# Design review: a nanobody against a MoaD/ThiS family protein

The starting design was a 118-residue nanobody (VHH), modelled against a MoaD/ThiS family protein from a Gammaproteobacteria bacterium.

Target sequence: MAVVILQSDFARRHTGGQTTLEVNASDYGSLLAVLDRRYPGLAVSLGVGMAVAIDGEIFPTPLLQAVGPDSEVHFLPVIGGG

Starting binder sequence: QVKLEESGGGLVQAGGSLRLSCAASGRDASYLTIGWFRQTPGKERELVAAIDSSGSYTHYADSVKGRFTISRDNAKSTVYLQMNSLKPEDTAVYYCAAERPFLPTLYWGPGTQVTVSS

In silico complex, binder last:
């Protein structure tokens, strides 16, 4: 199971306070679909002011990135964005 | 705004071929990374193939390698999925999804049904 890590304030608003979610997916696009099914509307909320890091790296094309059972996927607020 | 429209789905015999098209419209549609996903009832969507904006980098699921080819024509803002040697297990709704660079959000098309008869 890949592990999704969310900011505490975001988790309180959207996942009932769970900052760490286990997701069975083999790529980023499928992972996002699982999250949105589990928490309807989450994918839209994750698109607001966030970046995604997969195994410690921010990619120009997250969709292309494989996700494995040991992967960590962080959704991080964009600091100074705007 | 990005809008995606799939076409080319239908009924085909096992061993046959189909070509799916994903037409993208909207601002900067030529900069999108496009992926094809498929979904069967009761299962999660799975990635089938993806192609970057330049067409230089592609990715395929193991289950379709050697049978499916993804390509794009940026002049038409269209991505194609050529599906050869189709099997009944390829039966699914096929969705295209688009990604703007560095952003976590995906845009989804409405889907097109592919049915492979044995």
């Amino acid at each position: 199971m890949a592990v999704v890590i969310l900011q505490s304030d975001f988790a309180r608003r959207h996942t009932g306070g769970q900052t760490t979610l286990e997701v069975n997916a083999s790529d980023y696009g499928s992972l996002l679909a699982v999250l949105d099914r589990r928490y309807p509307g989450l994918a839209v909320s994750l698109g607001v002011g966030m970046a995604v890091a997969i195994d410690g790296e921010i990619f120009p094309t997250p969709l292309l990135q494989a996700v494995g059972p040991d992967s960590e996927v962080h959704f991080l607020p964009v600091i100074g964005g705007g | 705004q990005v809008k995606l429209e799939e076409s080319g789905g239908g009924l085909v015999q096992a061993g046959g071929s189909l070509r799916l098209s994903c037409a993208a419209s909207g601002r900067d549609a030529s900069y999108l990374t496009i992926g094809w996903f498929r979904q069967t009832p009761g299962k999660e969507r799975e990635l089938v193939a993806a192609i970057d904006s330049s067409g230089s980098y592609t990715h395929y699921a193991d289950s379709v390698k050697g049978r499916f080819t993804i390509s794009r024509d940026n002049a038409k803002s269209t991505v194609y999925l050529q599906m050869n040697s189709l099997k009944p297990e390829d039966t699914a709704v096929y969705y295209c999804a688009a990604e703007r660079p560095f952003l976590p959000t995906l845009y989804w098309g409405p889907g097109t049904q592919v049915t492979v008869s044995s």

Residues are numbered sequentially along each chain, not by an antibody scheme. All structures were computer models, and every effect on binding was predicted from them rather than measured.

The nanobody met the target with CDR3 and one framework face. Target L63 lay in the middle, surrounded by binder T33, F37, E99 and L106, with E99 also hydrogen bonding to its backbone. Binder F102 rested on target F59 and P60, while binder P104 sat against the hydrophobic strand residues M50, V52 and F75 of the target. In the binder framework, E44 formed a salt bridge with target R37, the backbone of R45 hydrogen bonded to target S30, and L47 lay against target D27.

Each design was made from the parent sequence, meaning the best one up to that point, and compared with it.

## The CDR3 loop and its neighbors

The first design changed P to V at position 101 and P to M at position 104 in the binder, and was predicted to weaken binding to the target. Binder P101 had only grazed target P60, but P104 had fitted against the strand patch and made a backbone hydrogen bond to target Y28. The variant could not be placed with confidence, so its contacts were unknown. Proline restricts the backbone, and losing both may have loosened the loop. Neither edit was kept.

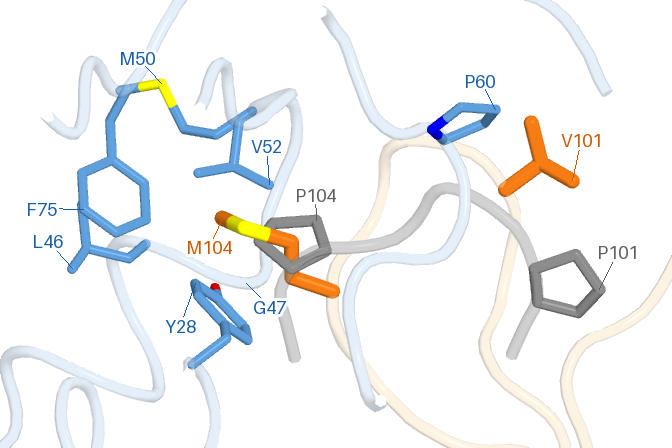
P to M at position 104 and P to V at position 101 near target Y28, M50, V52, P60 and F75, with old side chains gray, new ones orange and target residues blue. The close-ups each come from a single predicted structure, whose polar contacts are dashed; a bond that most other predictions lack is treated as absent in the text.

Per the model, I to G at position 34 with F to G at position 102 probably lowered affinity for the target. Binder I34 had little contact with target L63, whereas F102 had covered target F59 and P60 and shared a backbone-to-backbone hydrogen bond with P60. No reliable pose emerged. Glycine removed the ring's packing surface and may also have destabilized the fold at position 34, and the parent sequence stayed.

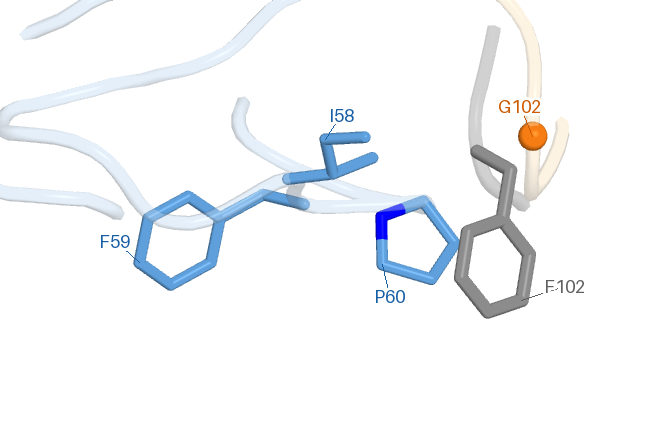
F to G at position 102, beside target I58, F59 and P60.

With D to M at position 52 and E to L at position 99 in place, the modelled binder appeared to underperform the parent sequence. Binder D52 had been at the fringe of target L64, while E99 had run along target T61, P62 and L63. The new arrangement was uncertain, but a leucine side chain cannot replace glutamate's hydrogen bond to the L63 backbone, a plausible cost. Both edits were dropped.

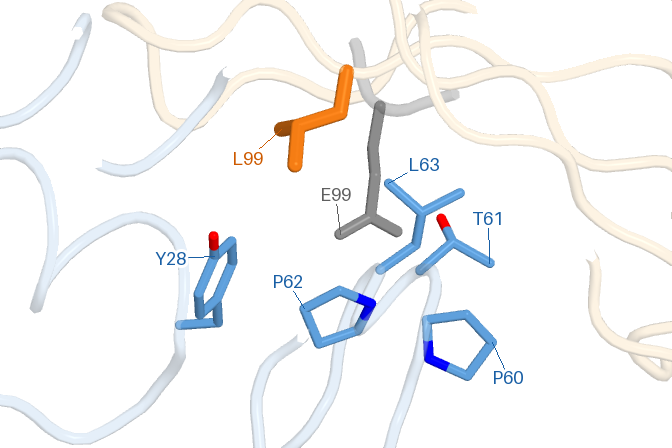
E to L at position 99, with target Y28 and P60 through L63.

Against the parent sequence, E to S at position 99 with P to F at position 104 likely lost on predicted binding. The binder's contacts with target T61 through L63 and with the strand patch were both at stake, and no trustworthy complex resulted. Serine may have been too short to reach the target backbone, or phenylalanine too large for proline's place. The pair was discarded.

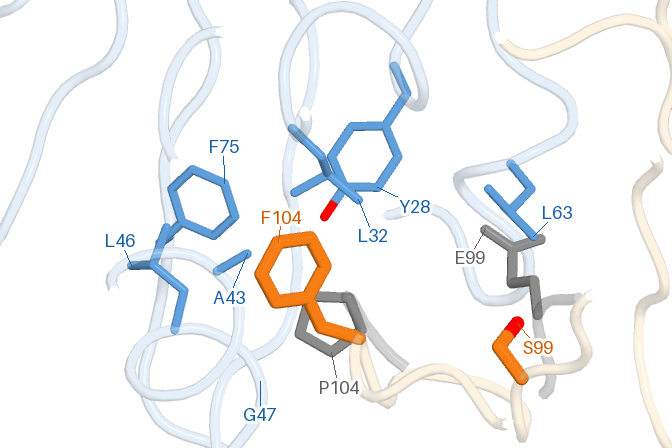
P to F at position 104 and E to S at position 99, among target residues including Y28, L46, L63 and F75.

## Around target L63

Our calculations indicated that T to F at position 33 disfavored complex formation with the target. Binder T33, in CDR1, had nestled against target L63 and L64, and the variant had no well-defined placement. Leucines often suit an aromatic partner, so the likely problem was room for the ring. Threonine was retained.

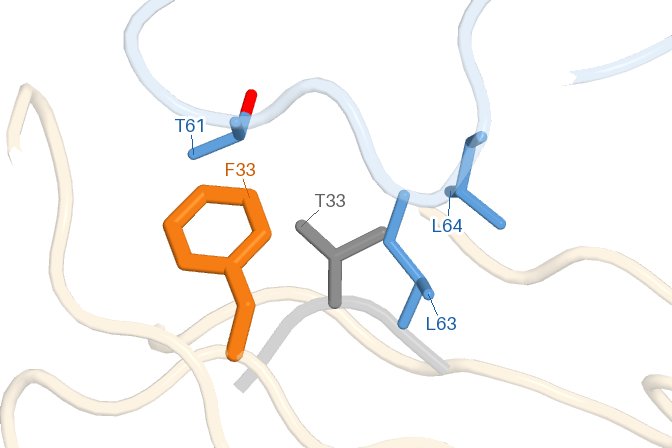
T to F at position 33, next to target T61, L63 and L64.

At the base of CDR3, A to M at position 97 in the binder was predicted to weaken binding. Binder A97 had only brushed target L63. A longer side chain could in principle reach further toward it, but the model found no dependable pose, and methionine may instead have crowded the residues already there. Alanine stayed.

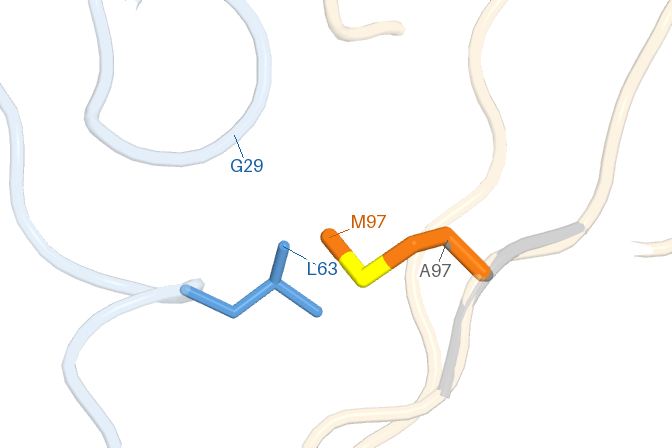
A to M at position 97, laid onto the parent's pose, with target G29 and L63.

Per the model, I to M at position 51 with L to K at position 106 probably reduced affinity. Binder I51 had scarcely met target L64, but L106 had been tucked against target G29, L32 and L63. The variant's contacts were unresolved. Burying a charge on that nonpolar surface seemed the likelier cost, although the edits were not separated, and neither was carried forward.

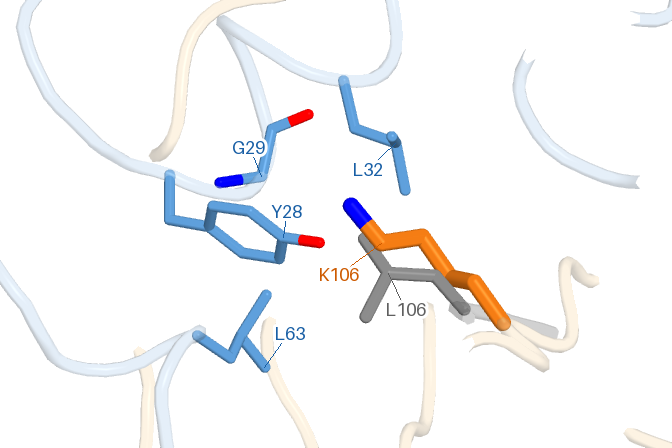
L to K at position 106, overlaid on the parent's pose, with target Y28, G29, L32 and L63.

## The CDR3 tip and CDR2

With T to S at position 105 in place, the binder appeared to fall behind the parent sequence in predicted binding. Binder T105 had made only faint contact with target A43 and G47, and the variant could not be positioned reliably, so contacts did not explain the result. Threonine's extra methyl group may have helped shape the loop. The edit was set aside.

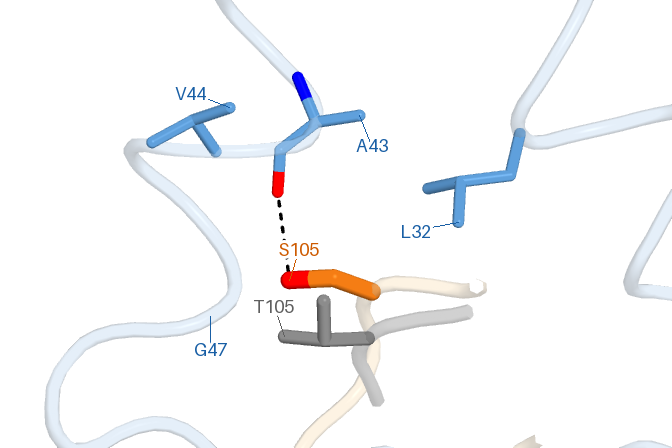
T to S at position 105, near target L32, A43, V44 and G47.

Against the parent sequence, I to L at position 34 with F to W at position 102 likely lost on computed binding. Binder I34 had been marginal to the interface, while F102 had lain on target F59 and P60. No convincing pose was obtained. The larger indole may have fitted that loop poorly, or leucine may have altered packing within the nanobody. The parent sequence was unchanged.

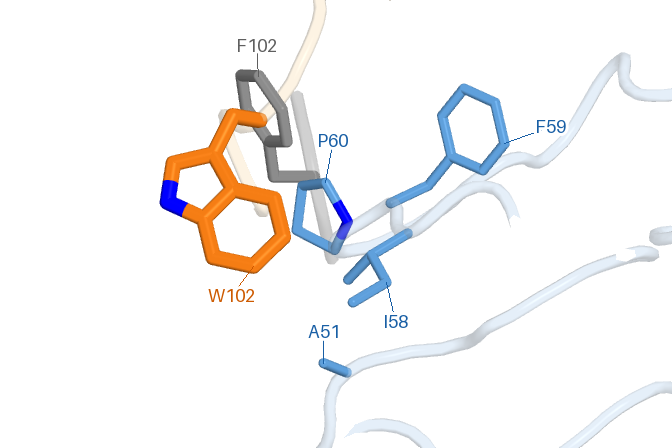
F to W at position 102, with target A51, I58, F59 and P60.

Our calculations indicated that A to I at position 50 with F to Y at position 102 strongly favored complex formation. In CDR2, binder A50 had hardly reached target L64, whereas I50 pressed against target L63. Binder Y102 kept phenylalanine's contacts, including the backbone hydrogen bond, and extended to target I58.

Elsewhere, binder R45, Y57 and P104 gained packing with target A33, L64 and L46 respectively, while binder L106 lost its contact with target G29. Isoleucine plausibly filled a hydrophobic gap, and tyrosine lengthened the side chain without widening the ring, but neither could be credited alone. This design became the parent sequence.

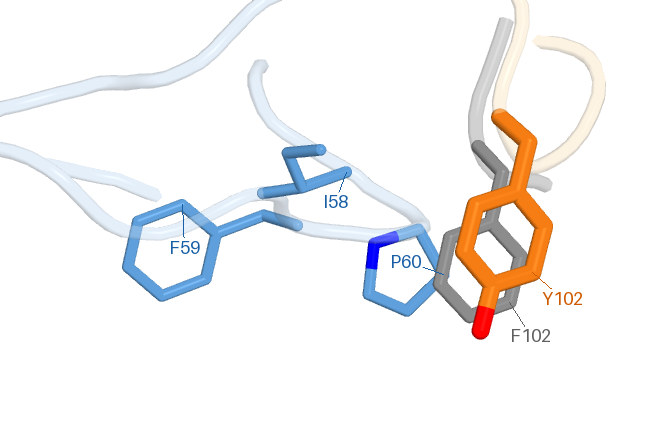
F to Y at position 102, beside target I58, F59 and P60.

In CDR2 and CDR3 of the binder, Y to D at position 57 with L to Q at position 103 was predicted to strengthen binding. Binder D57 kept only a trace of the contact Y57 had made with target L64, and Q103, like the leucine before it, merely skimmed target P62. Packing against target L64 passed from binder T33 to I50. The contacts gave no clear reason for the gain, though polar side chains may have suited these edge positions. Both edits were carried forward.

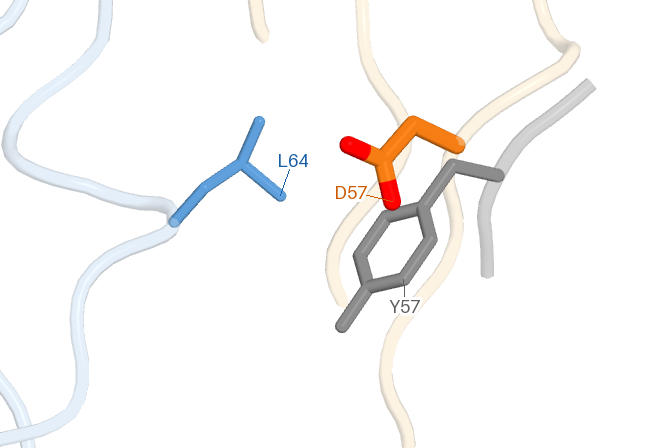
Y to D at position 57, with target L64.

## CDR1 and the start of CDR3

Per the model, G to F at position 35 probably lowered affinity sharply. Binder G35 had lain just within reach of target L63, and the variant yielded no credible pose. With binder T33, F37 and I50 already around that leucine, there was probably no space for another ring. Glycine was kept.

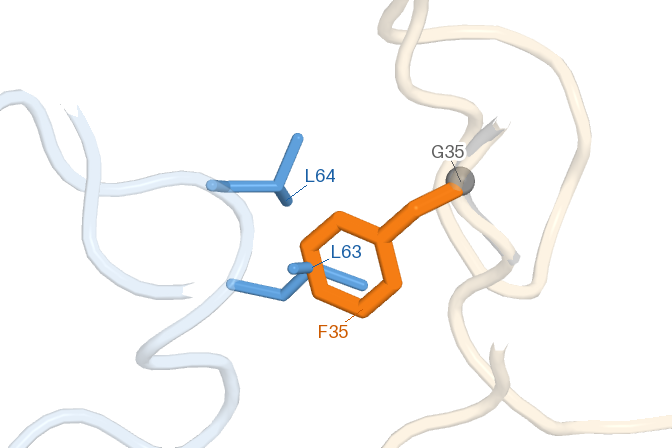
G to F at position 35, laid onto the parent's pose, with target L63 and L64.

With R to Y at position 100 in place, the modelled binder appeared to outbind the parent sequence. Both side chains made only glancing contact with target P60, so direct contacts did not account for the change. Tyrosine may have supported the conformation of CDR3. The edit joined the parent sequence.

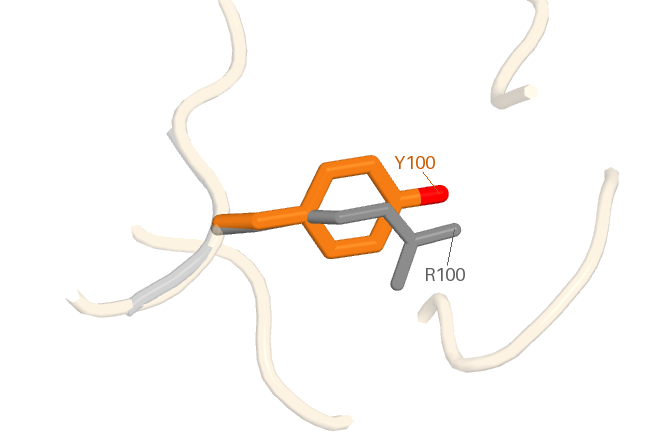
R to Y at position 100, with no target residue close enough to be drawn.

Against that parent sequence, Y to L at position 100 with P to A at position 101 likely lost heavily on predicted binding. Both binder positions remained at the margin of target P60, and binder T33 regained packing with target L64, which left the loss unexplained by contacts. The aromatic ring, the rigid proline or both may have held the loop in shape. Y100 and P101 stayed.

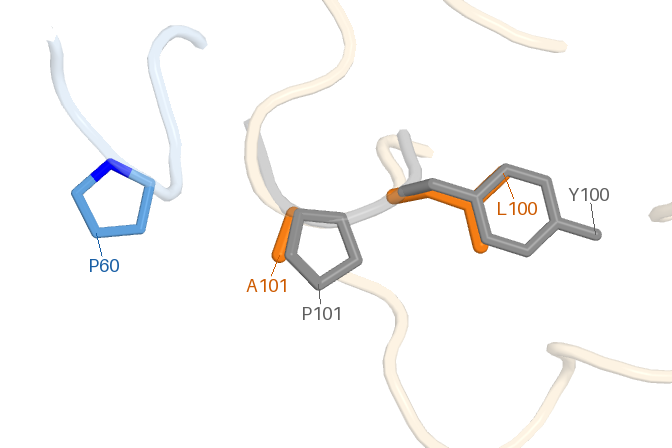
Y to L at position 100 and P to A at position 101, near target P60.

## CDR3 from position 102 to 106

Our calculations indicated that Y to K at position 102 with L to K at position 106 strongly disfavored complex formation. In the parent, binder Y102 had covered target I58, F59 and P60, and L106 had met target L32, L63 and, once again, G29. The model could not settle on a pose for the variant. Flexible, charged lysines were probably poor substitutes on these largely nonpolar patches, and both were rejected.

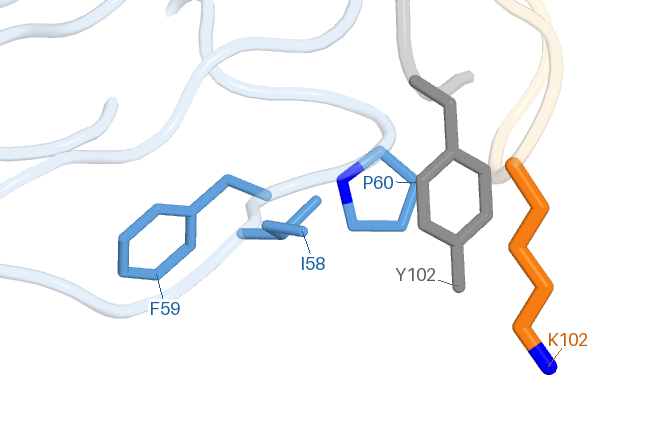
Y to K at position 102, with target I58, F59 and P60.

Within the same binder loop, Q to I at position 103 with T to I at position 105 was predicted to weaken binding. Binder Q103 had lightly touched target G47 and P62, while I103 had no consistent contact. By this stage binder T105 hydrogen bonded to the backbone of target A43 and lay against L46 and G47. I105 contacted A43 and G47 but lost the hydrogen bond and the L46 packing, which may have outweighed the return of binder T33 to target L64. The share due to position 103 was unknown, and neither edit was kept.

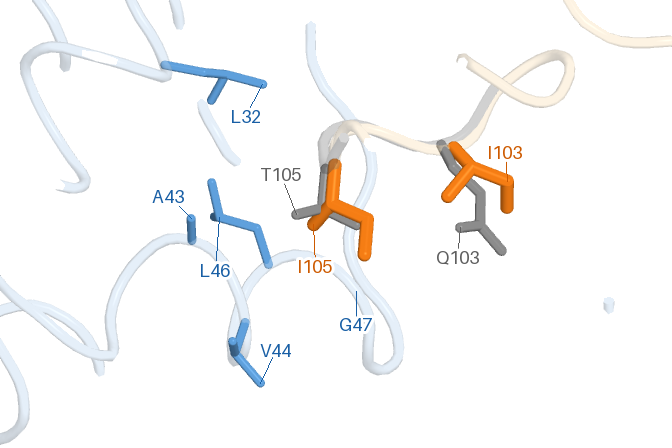
T to I at position 105 and Q to I at position 103, with target L32, A43, V44, L46 and G47.

## The whole interface

The best design carried A to I at position 50, Y to D at position 57, R to Y at position 100, F to Y at position 102 and L to Q at position 103. It was predicted to bind far better than the starting design, and its interface was modelled with confidence.

Final binder sequence: QVKLEESGGGLVQAGGSLRLSCAASGRDASYLTIGWFRQTPGKERELVAIIDSSGSDTHYADSVKGRFTISRDNAKSTVYLQMNSLKPEDTAVYYCAAEYPYQPTLYWGPGTQVTVSS

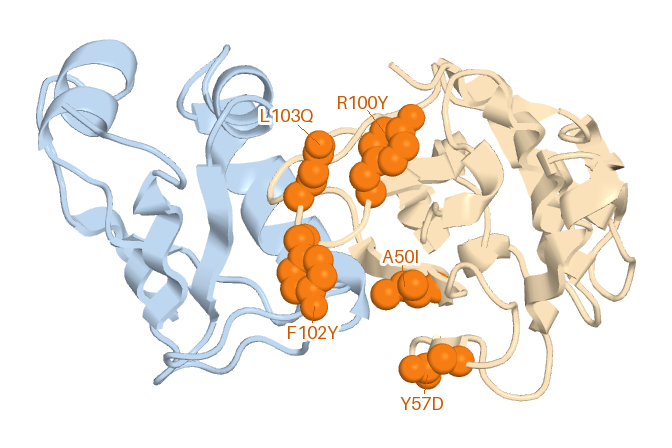
The final complex, with the target pale blue, the binder pale orange and the side chains that differ from the start as orange spheres.

The predictions favored a snug enclosure of target L63 by binder T33, F37, I50, E99 and L106, with a hydrogen bond acceptor at 99 and nonpolar side chains at 50 and 106. Along CDR3, they favored tyrosine at 102 over target I58 through P60, a compact proline at 104 on the hydrophobic strand patch, and threonine at 105 beside target A43, where even serine fell short. The salt bridge from binder E44 to target R37 persisted, and binder R45 and W108 met target A33, but these framework positions were never varied.

At the binder's edges, the predictions favored tyrosine at 100 and the polar pair D57 and Q103, despite their scant contact with the target. They argued against added bulk at 33, 35 and 97, each tested alone. On the less direct evidence of paired edits, they also argued against replacing E99 or either CDR3 proline, against glycine, tryptophan or lysine at 102, and against lysine at 106.